User: A phenylalanine sits on a loop in the middle of this site, on the Knr4/Smi1-like domain-containing protein of Cardiobacterium valvarum. How does a 73-residue minibinder meet it?

Target: MLNLTTLPIEYHEQDSRKQLYRATAAQIAACEEALHFHFENDYKNLLLQYGEGTIAYCIRTYSPEKIRREQSEWLARISEYWFWDDGADILSKAQVQASICLADTFNGDEIIYRDGHYYILPRDSETIYPVGDTFTTVADWLMTSGVIYEPIPANEWTFTPFTSKRDEEDA

Starting binder: LSRYDRPEEEPKFTEEEKVRARTLIRKIIKQLQKRYGGKMDGDDFGDLAINLSPYRSGNKIERLEEILEELEQ

Predicted structure:
């Protein structure tokens, strides 16, 4: 059974810092206030314990600052380039526009949160997937359901912290 | 704009083949992230995954398998 609190950490081979980029409670609260929502508890704890990075080499977790900073650009993009007409019985376009984009996959599937429920906006289809009420159920669905990815073996259920180009980049 | 121009094509890929392609791309990204993660960020890896996609590159599953085999050596 997937437990997001016990993910083994795998650093990149050339990661000189070997550290986590955890969110602070203040950053989480600021994001919640700015966007007028509350993080679901599993995702909040993931941000506090692990921070931004990659689960199983396919699921990207976003920092509170990235979520807050990029929400308006995301809304503009999906409003102009709308793909999910076959998902209207699951969420209308207006309901998606009232959602928060919290994470994605490297395939470009976007993970959104609205009113206590998670959904996926897939890159490769026009439907919307309802995927549960906790981020643990979202990650379990992505890693075991076979819908997006073939089931991912348990030895690859790891966390790799999001490294940016920050090492020695101040030129 | 590279963000997902997704016209329905004639059936060149079954749903199972699409899942297989995405899985191969994940494994390719795993290998590259292990080697280059300190020099590339998550957006860079997202861009790589999109550019490997059958929609963008014309890659066949066999080509993705070849790339992965080369990376796993």
């Amino acid at each position: 059974m997937l437990n997001l609190t016990t993910l083994p950490i795998e650093y990149h081979e050339q990661d000189s810092r070997k550290q986590l980029y955890r969110a602070t409670a203040a950053q989480i609260a600021a994001c919640e206030e700015a966007l007028h929502f509350h993080f679901e508890n599993d995702y909040k704890n993931l941000l506090l314990q692990y921070g931004e990075g990659t689960i199983a080499y396919c699921i990207r977790t976003y920092s509170p600052e990235k979520i807050r900073r990029e929400q308006s650009e995301w809304l503009a993009r999906i409003s102009e380039y709308w793909f999910w007409d076959d998902g209207a019985d699951i969420l209308s376009k207006a309901q998606v526009q009232a959602s928060i984009c919290l994470a994605d996959t490297f395939n470009g599937d976007e993970i959104i949160y609205r009113d206590g429920h998670y959904y996926i906006l897939p890159r490769d289809s026009e439907t919307i997937y309802p995927v549960g009420d906790t981020f643990t159920t979202v990650a379990d669905w992505l890693m075991t359901s076979g819908v997006i990815y073939e089931p991912i073996p348990a030895n690859e259920w790891t966390f790799t912290p999001f490294t940016s180009k920050r090492d020695e980049e101040d030129a | 704009l590279s963000r997902y121009d997704r016209p329905e094509e004639e059936p060149k890929f079954t749903e199972e083949e699409k899942v297989r392609a995405r899985t191969l791309i994940r494994k390719i990204i795993k290998q590259l992230q292990k080697r280059y993660g300190g020099k590339m960020d998550g957006d860079d890896f997202g861009d790589l995954a999109i550019n490997l996609s059958p929609y963008r590159s014309g890659n066949k599953i066999e080509r993705l398998e070849e790339i992965l085999e080369e990376l796993e050596q």

Reply: Binder Ile29, Phe45 and Ala49 gather around that residue, target Phe106. All structures and binding effects here are predictions, obtained by evaluating modelled interfaces rather than by measurement. Each design adds mutations to the baseline, the best binder so far.

User: What happens with R6F, K34E, G42A and Y55F?

Reply: Binder Arg6 hydrogen-bonds to the target backbone at Pro122, Arg123 and Ser125. Lys34 and Gly42 make backbone bonds to target Glu13 and Arg60, and Tyr55 grazes target Asp124. The design ranks about level, so the baseline stays. Ala42 meets target Phe162 and Phe55 meets Asp124, perhaps offsetting the bonds lost at positions 6, 34 and 42.

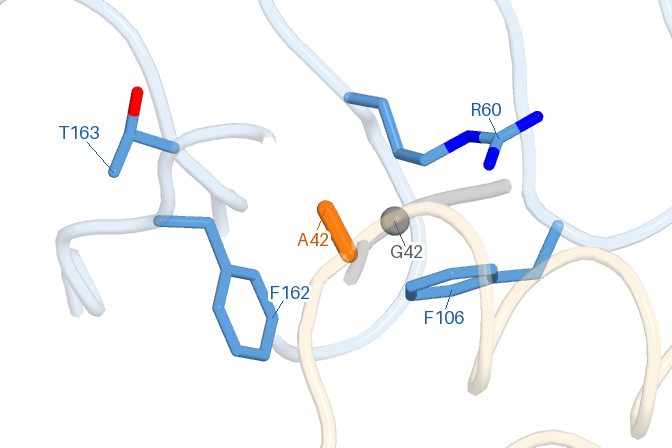
G42A near target Arg60, Phe106, Phe162 and Thr163, with the old side chain gray, the new one orange and target residues blue. These views use one predicted model apiece and draw its polar contacts as dashes; the text goes by what most predictions agree on, which may be fewer bonds.

User: And R6K, I29T, G38Y and D44E?

Reply: Besides Arg6, these replace Ile29 against target Phe106, Gly38 near target Gln14, and Asp44, paired with target Lys165. The ranking hardly moves. Thr29 and Glu44 keep those partners, and Tyr38 lies against target His12 and Gln14, possibly compensating for the backbone bonds Lys6 cannot hold.

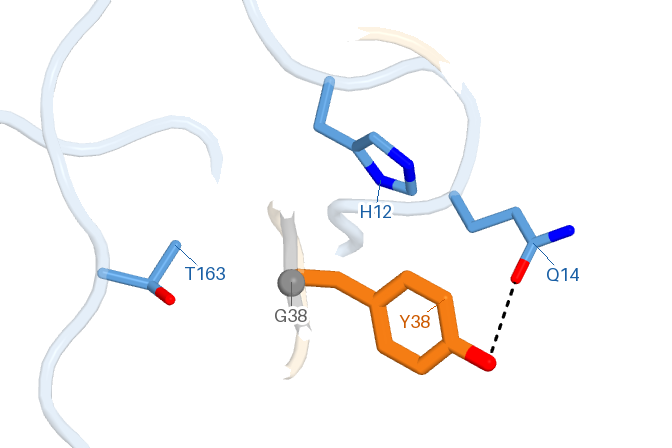
G38Y with target His12, Gln14 and Thr163.

User: What about R6F, F45I and I50V?

Reply: Arg6 holds its target loop, Phe45 touches target Phe106, and Ile50 skims target Arg123. Again there is no real change. Phe6 loses the hydrogen bonds and Val50 loses touch, while Ile45 reaches target Phe106 and Phe162, so an aliphatic group seems acceptable there.

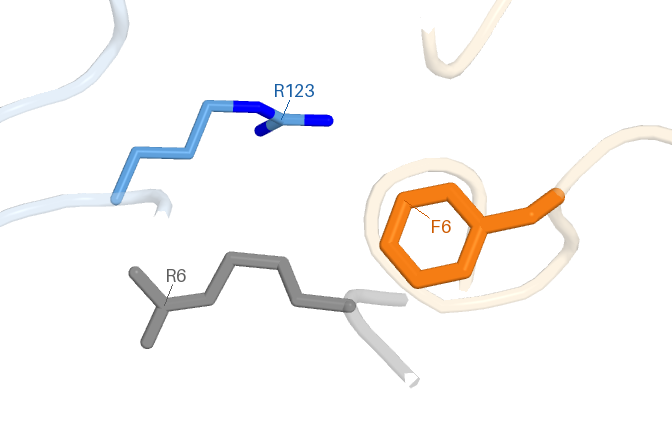
R6F beside target Arg123, with the old binder laid onto the new pose.

User: How do P11K, K39L and G46A fare?

Reply: Pro11 has no lasting partner, Lys39 brushes target Gln14 and Lys165, and Gly46 only just reaches target Phe106. This design ranks higher and becomes the baseline. Ala46 now rests on Phe106, and binder Glu10 gains a salt bridge to target Arg123. Alanine's methyl may fill a gap while steadying its helix, though the credit is shared among the mutations.

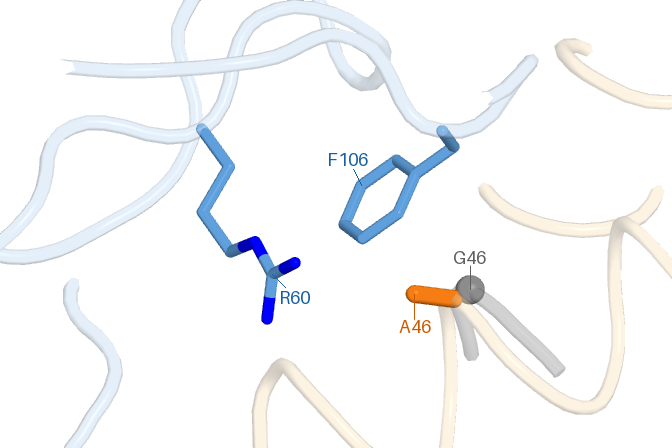
G46A with target Arg60 and Phe106.

User: What do E10N, Q33M and D43E do?

Reply: Glu10 pairs with target Arg123, Gln33 hydrogen-bonds to target Thr54, and Asp43 pairs with target Arg60 and Lys66. The result ranks alongside the baseline. Glu43 keeps both bridges, Asn10 turns to target Asp124, and Met33 spreads over target Tyr57, Phe106 and Phe162. Nonpolar contact may be replacing polar bonds at no net gain.

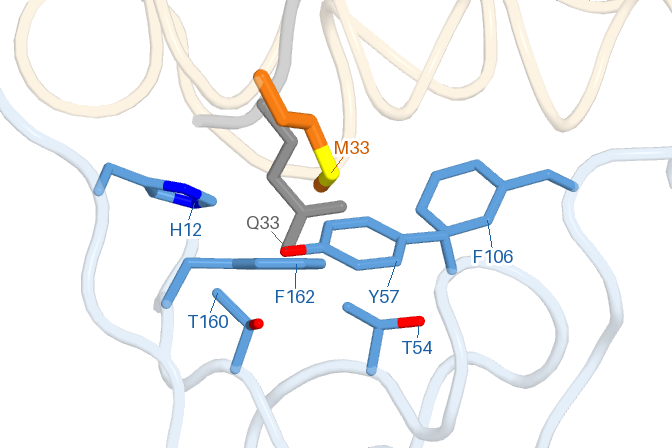
Q33M among target His12, Thr54, Tyr57, Phe106, Thr160 and Phe162.

User: And Q31E with D43E?

Reply: Gln31 is clear of the target, and Asp43 has those two salt bridges. The rank is essentially unchanged. Glu31 stays clear and Glu43 keeps the same partners, suggesting that either acid fits.

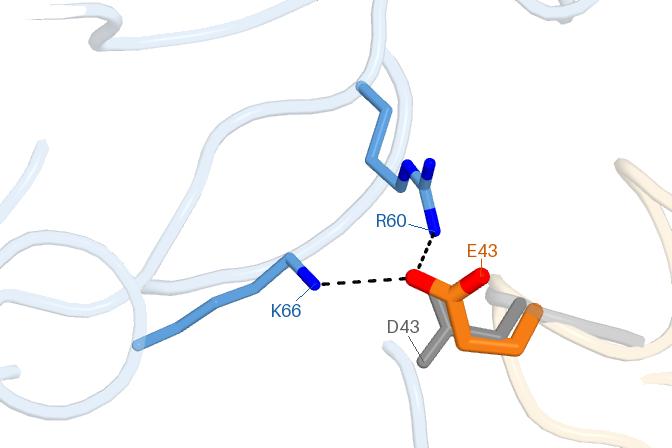
D43E with target Arg60 and Lys66.

User: How about R3L, D5L, R22N and M40G?

Reply: Arg3 is near target Arg60, Asp5 bonds through its backbone to target Arg123, and Met40 is free. Arg22 lies against target Tyr149, pairs with Asp124 and bonds to the backbone of Val147 and Ile148. The design ranks lower. Asn22 keeps some hydrogen bonds but loses the salt bridge and Val147, a plausible cost, while the other new residues only graze the target.

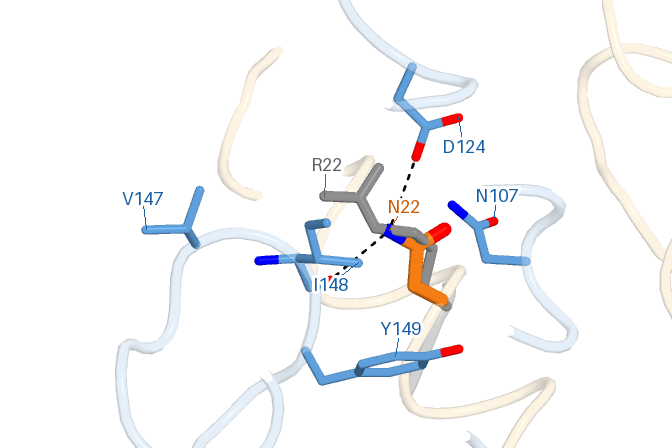
R22N with target Asn107, Asp124, Val147, Ile148 and Tyr149.

User: What comes of R3I, K18M and I29V?

Reply: Arg3 sits by the like charge of target Arg60, Lys18 brushes target Asp124, and Ile29 touches target Phe106. It ranks about the same. Ile3 finds target Tyr81, Met18 remains marginal, and Val29 still reaches Phe106, which apparently tolerates a smaller neighbor.

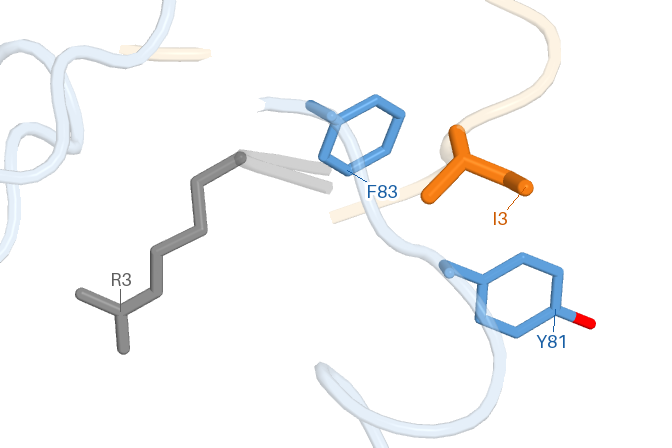
R3I near target Tyr81 and Phe83, with the old binder laid onto the new pose.

User: And R22N, R26N and D43W?

Reply: Arg22 and Asp43 hold the salt bridges already described. Arg26 runs along target Cys58, Tyr149 and Ile152, bonding to the Ala56 backbone and pairing with Glu156. Together these mutations rank lower. Trp43 covers target Tyr62 and Phe162, but Asn26 scarcely reaches the surface. All three positions lose their salt bridges, which probably outweighs the added contact.

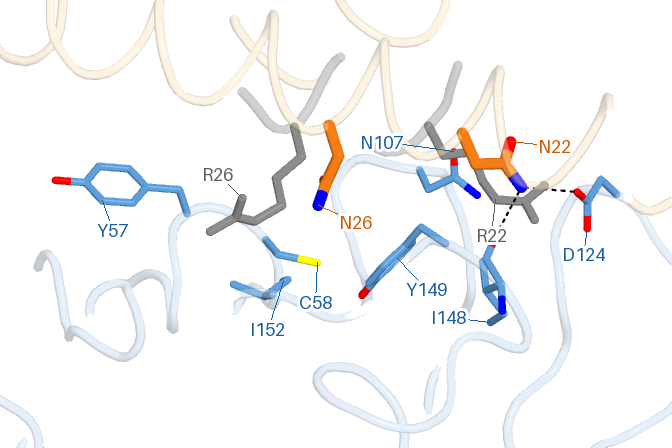
R22N and R26N with target Tyr57, Cys58, Asn107, Asp124, Ile148, Tyr149 and Ile152.

User: What about Q31E, S57A, N59M and R63K?

Reply: None of the old residues keeps contact with the target. The design ranks higher and is carried forward. The new residues make no contact either, although binder Tyr55 now meets target Asp124 and binder Arg56 bonds to the target Asn107 backbone. The mutated sites' contacts do not explain the gain; an effect on the binder's fold is possible.

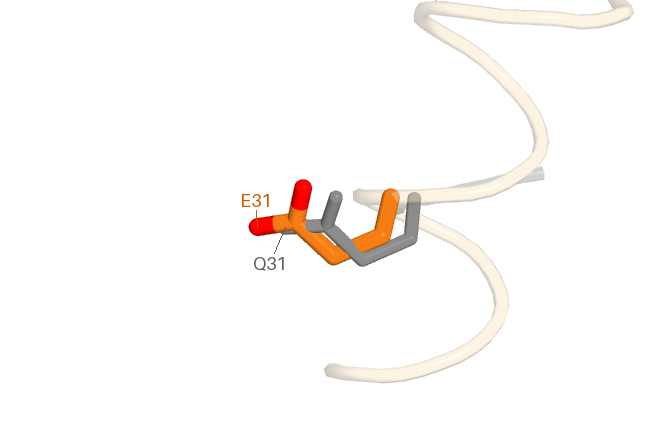
Q31E, with no target residue close enough to draw.

User: How do A21K and P54V turn out?

Reply: Neither Ala21 nor Pro54 has a stable target partner. The pair ranks higher, giving a new baseline. Lys21 stays free, but Val54 leans on target Arg123, and binder Arg3 pairs with target Glu110. Removing a proline may also help the helix around position 54.

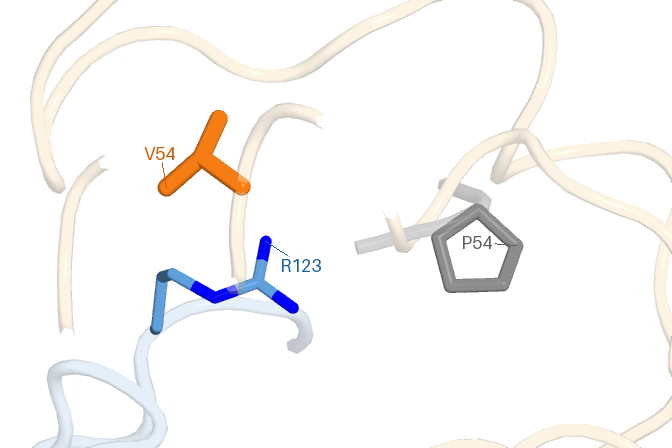
P54V beside target Arg123, with the old binder laid onto the new pose.

User: What happens with R3Q, R26N and A49S?

Reply: Arg3 now pairs with target Asp104 and Glu110, Arg26 with target Glu156, and Ala49 touches target Phe106. This one ranks lower. Ser49 keeps its contact and Asn26 bonds to the target Tyr57 backbone, but Gln3 hardly engages. Neutral amides cannot replace the salt bridges, the likely cause.

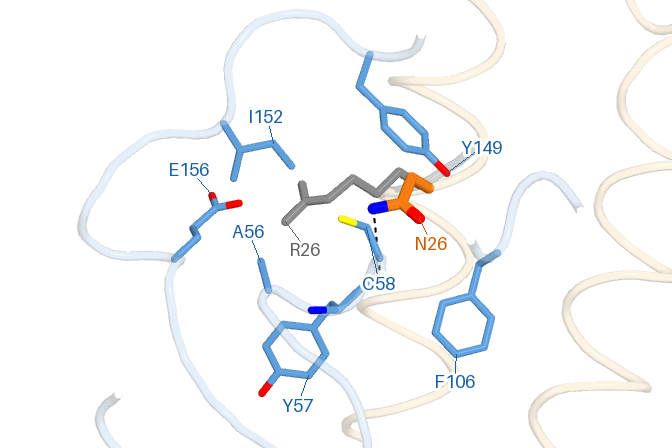
R26N with target Ala56, Tyr57, Cys58, Phe106, Tyr149, Ile152 and Glu156.

User: And R3Y, R6E, I29V and I50L?

Reply: Arg3 holds the target's acids, Arg6 its loop backbone, and Ile29 and Ile50 flank target Phe106. The baseline stays, as this design ranks lower. Val29 keeps its contact, Leu50 loosens, and Tyr3 and Glu6 both disengage. Earlier Arg6 replacements were tolerated, so releasing both arginines together may be what matters.

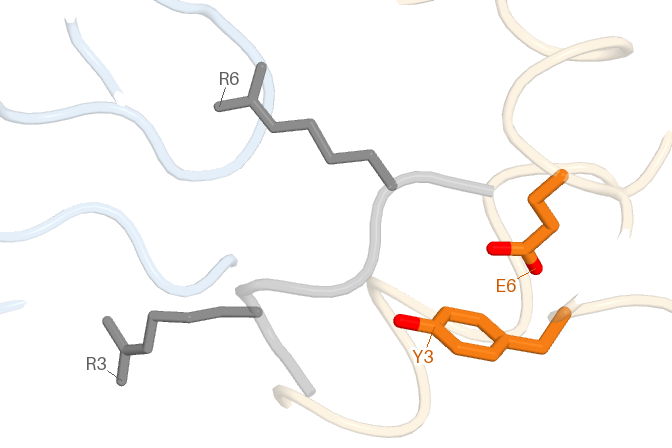
R3Y and R6E, with the old binder laid onto the new pose and no target residue close enough to draw.

User: What do Y4F, E10R and R22K do?

Reply: Tyr4 nestles among target Arg77, Ile78, Tyr81 and Phe83 and bonds to Glu110. Glu10 pairs with target Arg123, and Arg22 with target Asp124. The combination ranks lower. Phe4 lacks the bonding hydroxyl, Arg10 loses the bridge, and Lys22 keeps its bridge but drops the backbone bonds. Charge alone may not suffice at position 22.

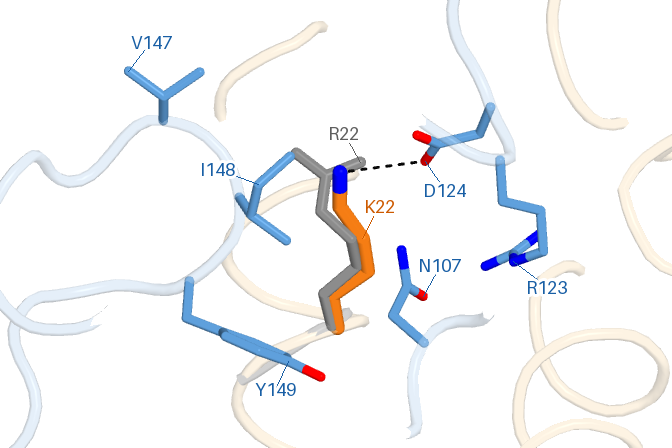
R22K with target Asn107, Arg123, Asp124, Val147, Ile148 and Tyr149.

User: How about R3E, K18L, R22L and Q33R?

Reply: Arg3 and Arg22 pair with target acids, Lys18 skims target Asp124, and Gln33 bonds to target Thr54. The design ranks far lower. Leu18 touches Asp124 and Arg33 bonds to target His12 and Thr54, but Leu22 loses every polar link. Glu3 loses contact, probably repelled by the acids that held arginine.

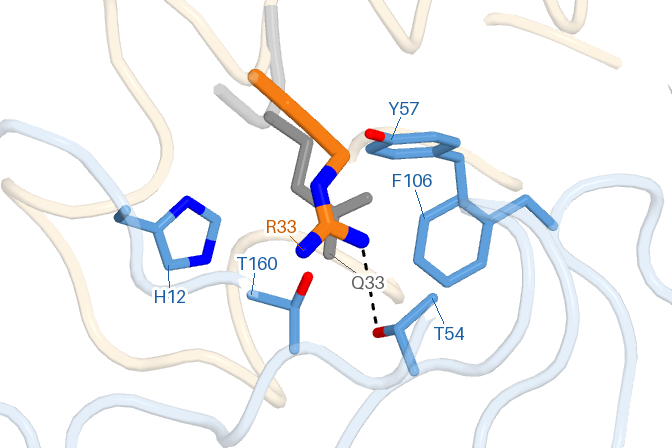
Q33R with target His12, Thr54, Tyr57, Phe106 and Thr160.

User: What if A46G and V54P restore two starting residues?

Reply: Ala46 sits against target Arg60 and Phe106, and Val54 against target Arg123. Reverting them ranks lower. Gly46 only brushes its partners, while Pro54 still touches Arg123. The missing methyl or a less stable helix could be responsible, and the two mutations cannot be separated here.

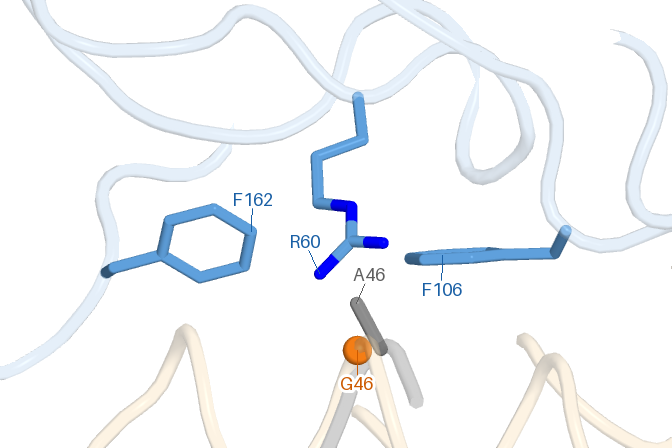
A46G with target Arg60, Phe106 and Phe162.

User: And Y4H, R6A, R26G and L39F?

Reply: Tyr4 and Arg6 both touch target Phe83, Arg26 reaches target Glu156, and Leu39 meets target Gln14. These rank lower than the baseline. His4 shifts toward target Trp84 and Phe39 keeps Gln14, but Ala6 and Gly26 are too short to hold anything, which likely explains the drop.

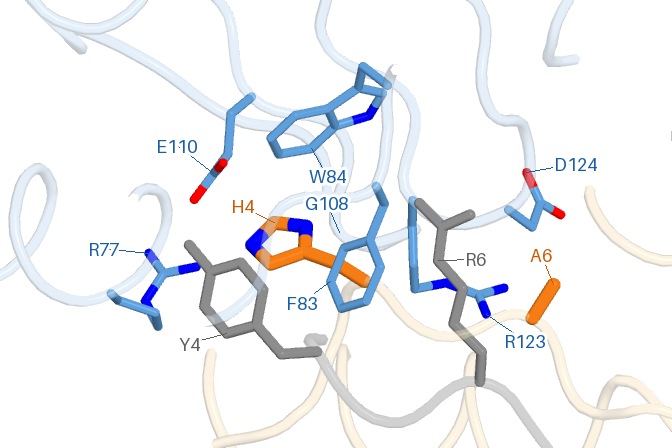
Y4H and R6A with target Arg77, Phe83, Trp84, Gly108, Glu110, Arg123 and Asp124.

User: What about G37L and M40S?

Reply: Gly37 lightly touches target His12, and Met40 target Thr163. The design ranks far lower. Neither new residue holds the target, and the binder shifts, losing contacts as distant as binder Tyr4 and Arg22. Glycine may allow a close approach or backbone turn that leucine cannot, though Ser40 could contribute.

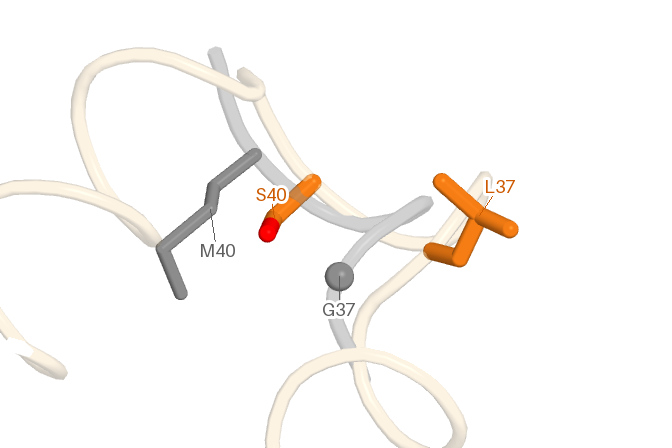
G37L and M40S, with the old binder laid onto the new pose and no target residue close enough to draw.

User: Which design is best overall?

Reply: The baseline reached with A21K and P54V, which also carries P11K, Q31E, K39L, G46A, S57A, N59M and R63K. It ranks far higher than the start, with a confidently predicted interface.

Final binder: LSRYDRPEEEKKFTEEEKVRKRTLIRKIIKELQKRYGGLMDGDDFADLAINLSVYRAGMKIEKLEEILEELEQ

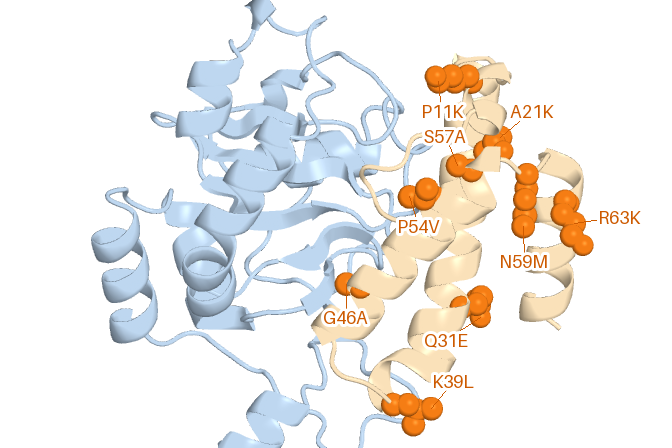
The final complex, with the target pale blue, the binder pale orange and side chains that differ from the start as orange spheres.

User: What does this target want from a binder?

Reply: The predictions favor small or aliphatic side chains around target Phe106, supplied by binder Ile29, Ala46, Ala49 and Ile50, with Val54 nearby against target Arg123. Around that core they favor arginines at binder positions 22 and 26, which combine reach, backbone hydrogen bonds and salt bridges to target Asp124 and Glu156. Every design replacing either ranks lower, though always with other mutations present.

At the binder's N-terminus, the models favor Arg3 against target Asp104 and Glu110, Tyr4 in the aromatic patch, and, less clearly, Arg6. Either acid suits binder position 43, facing target Arg60. The predictions argue against shortening the key arginines, placing an acid at position 3, restoring Gly46 and Pro54 together, or combining a bulky residue at 37 with serine at 40.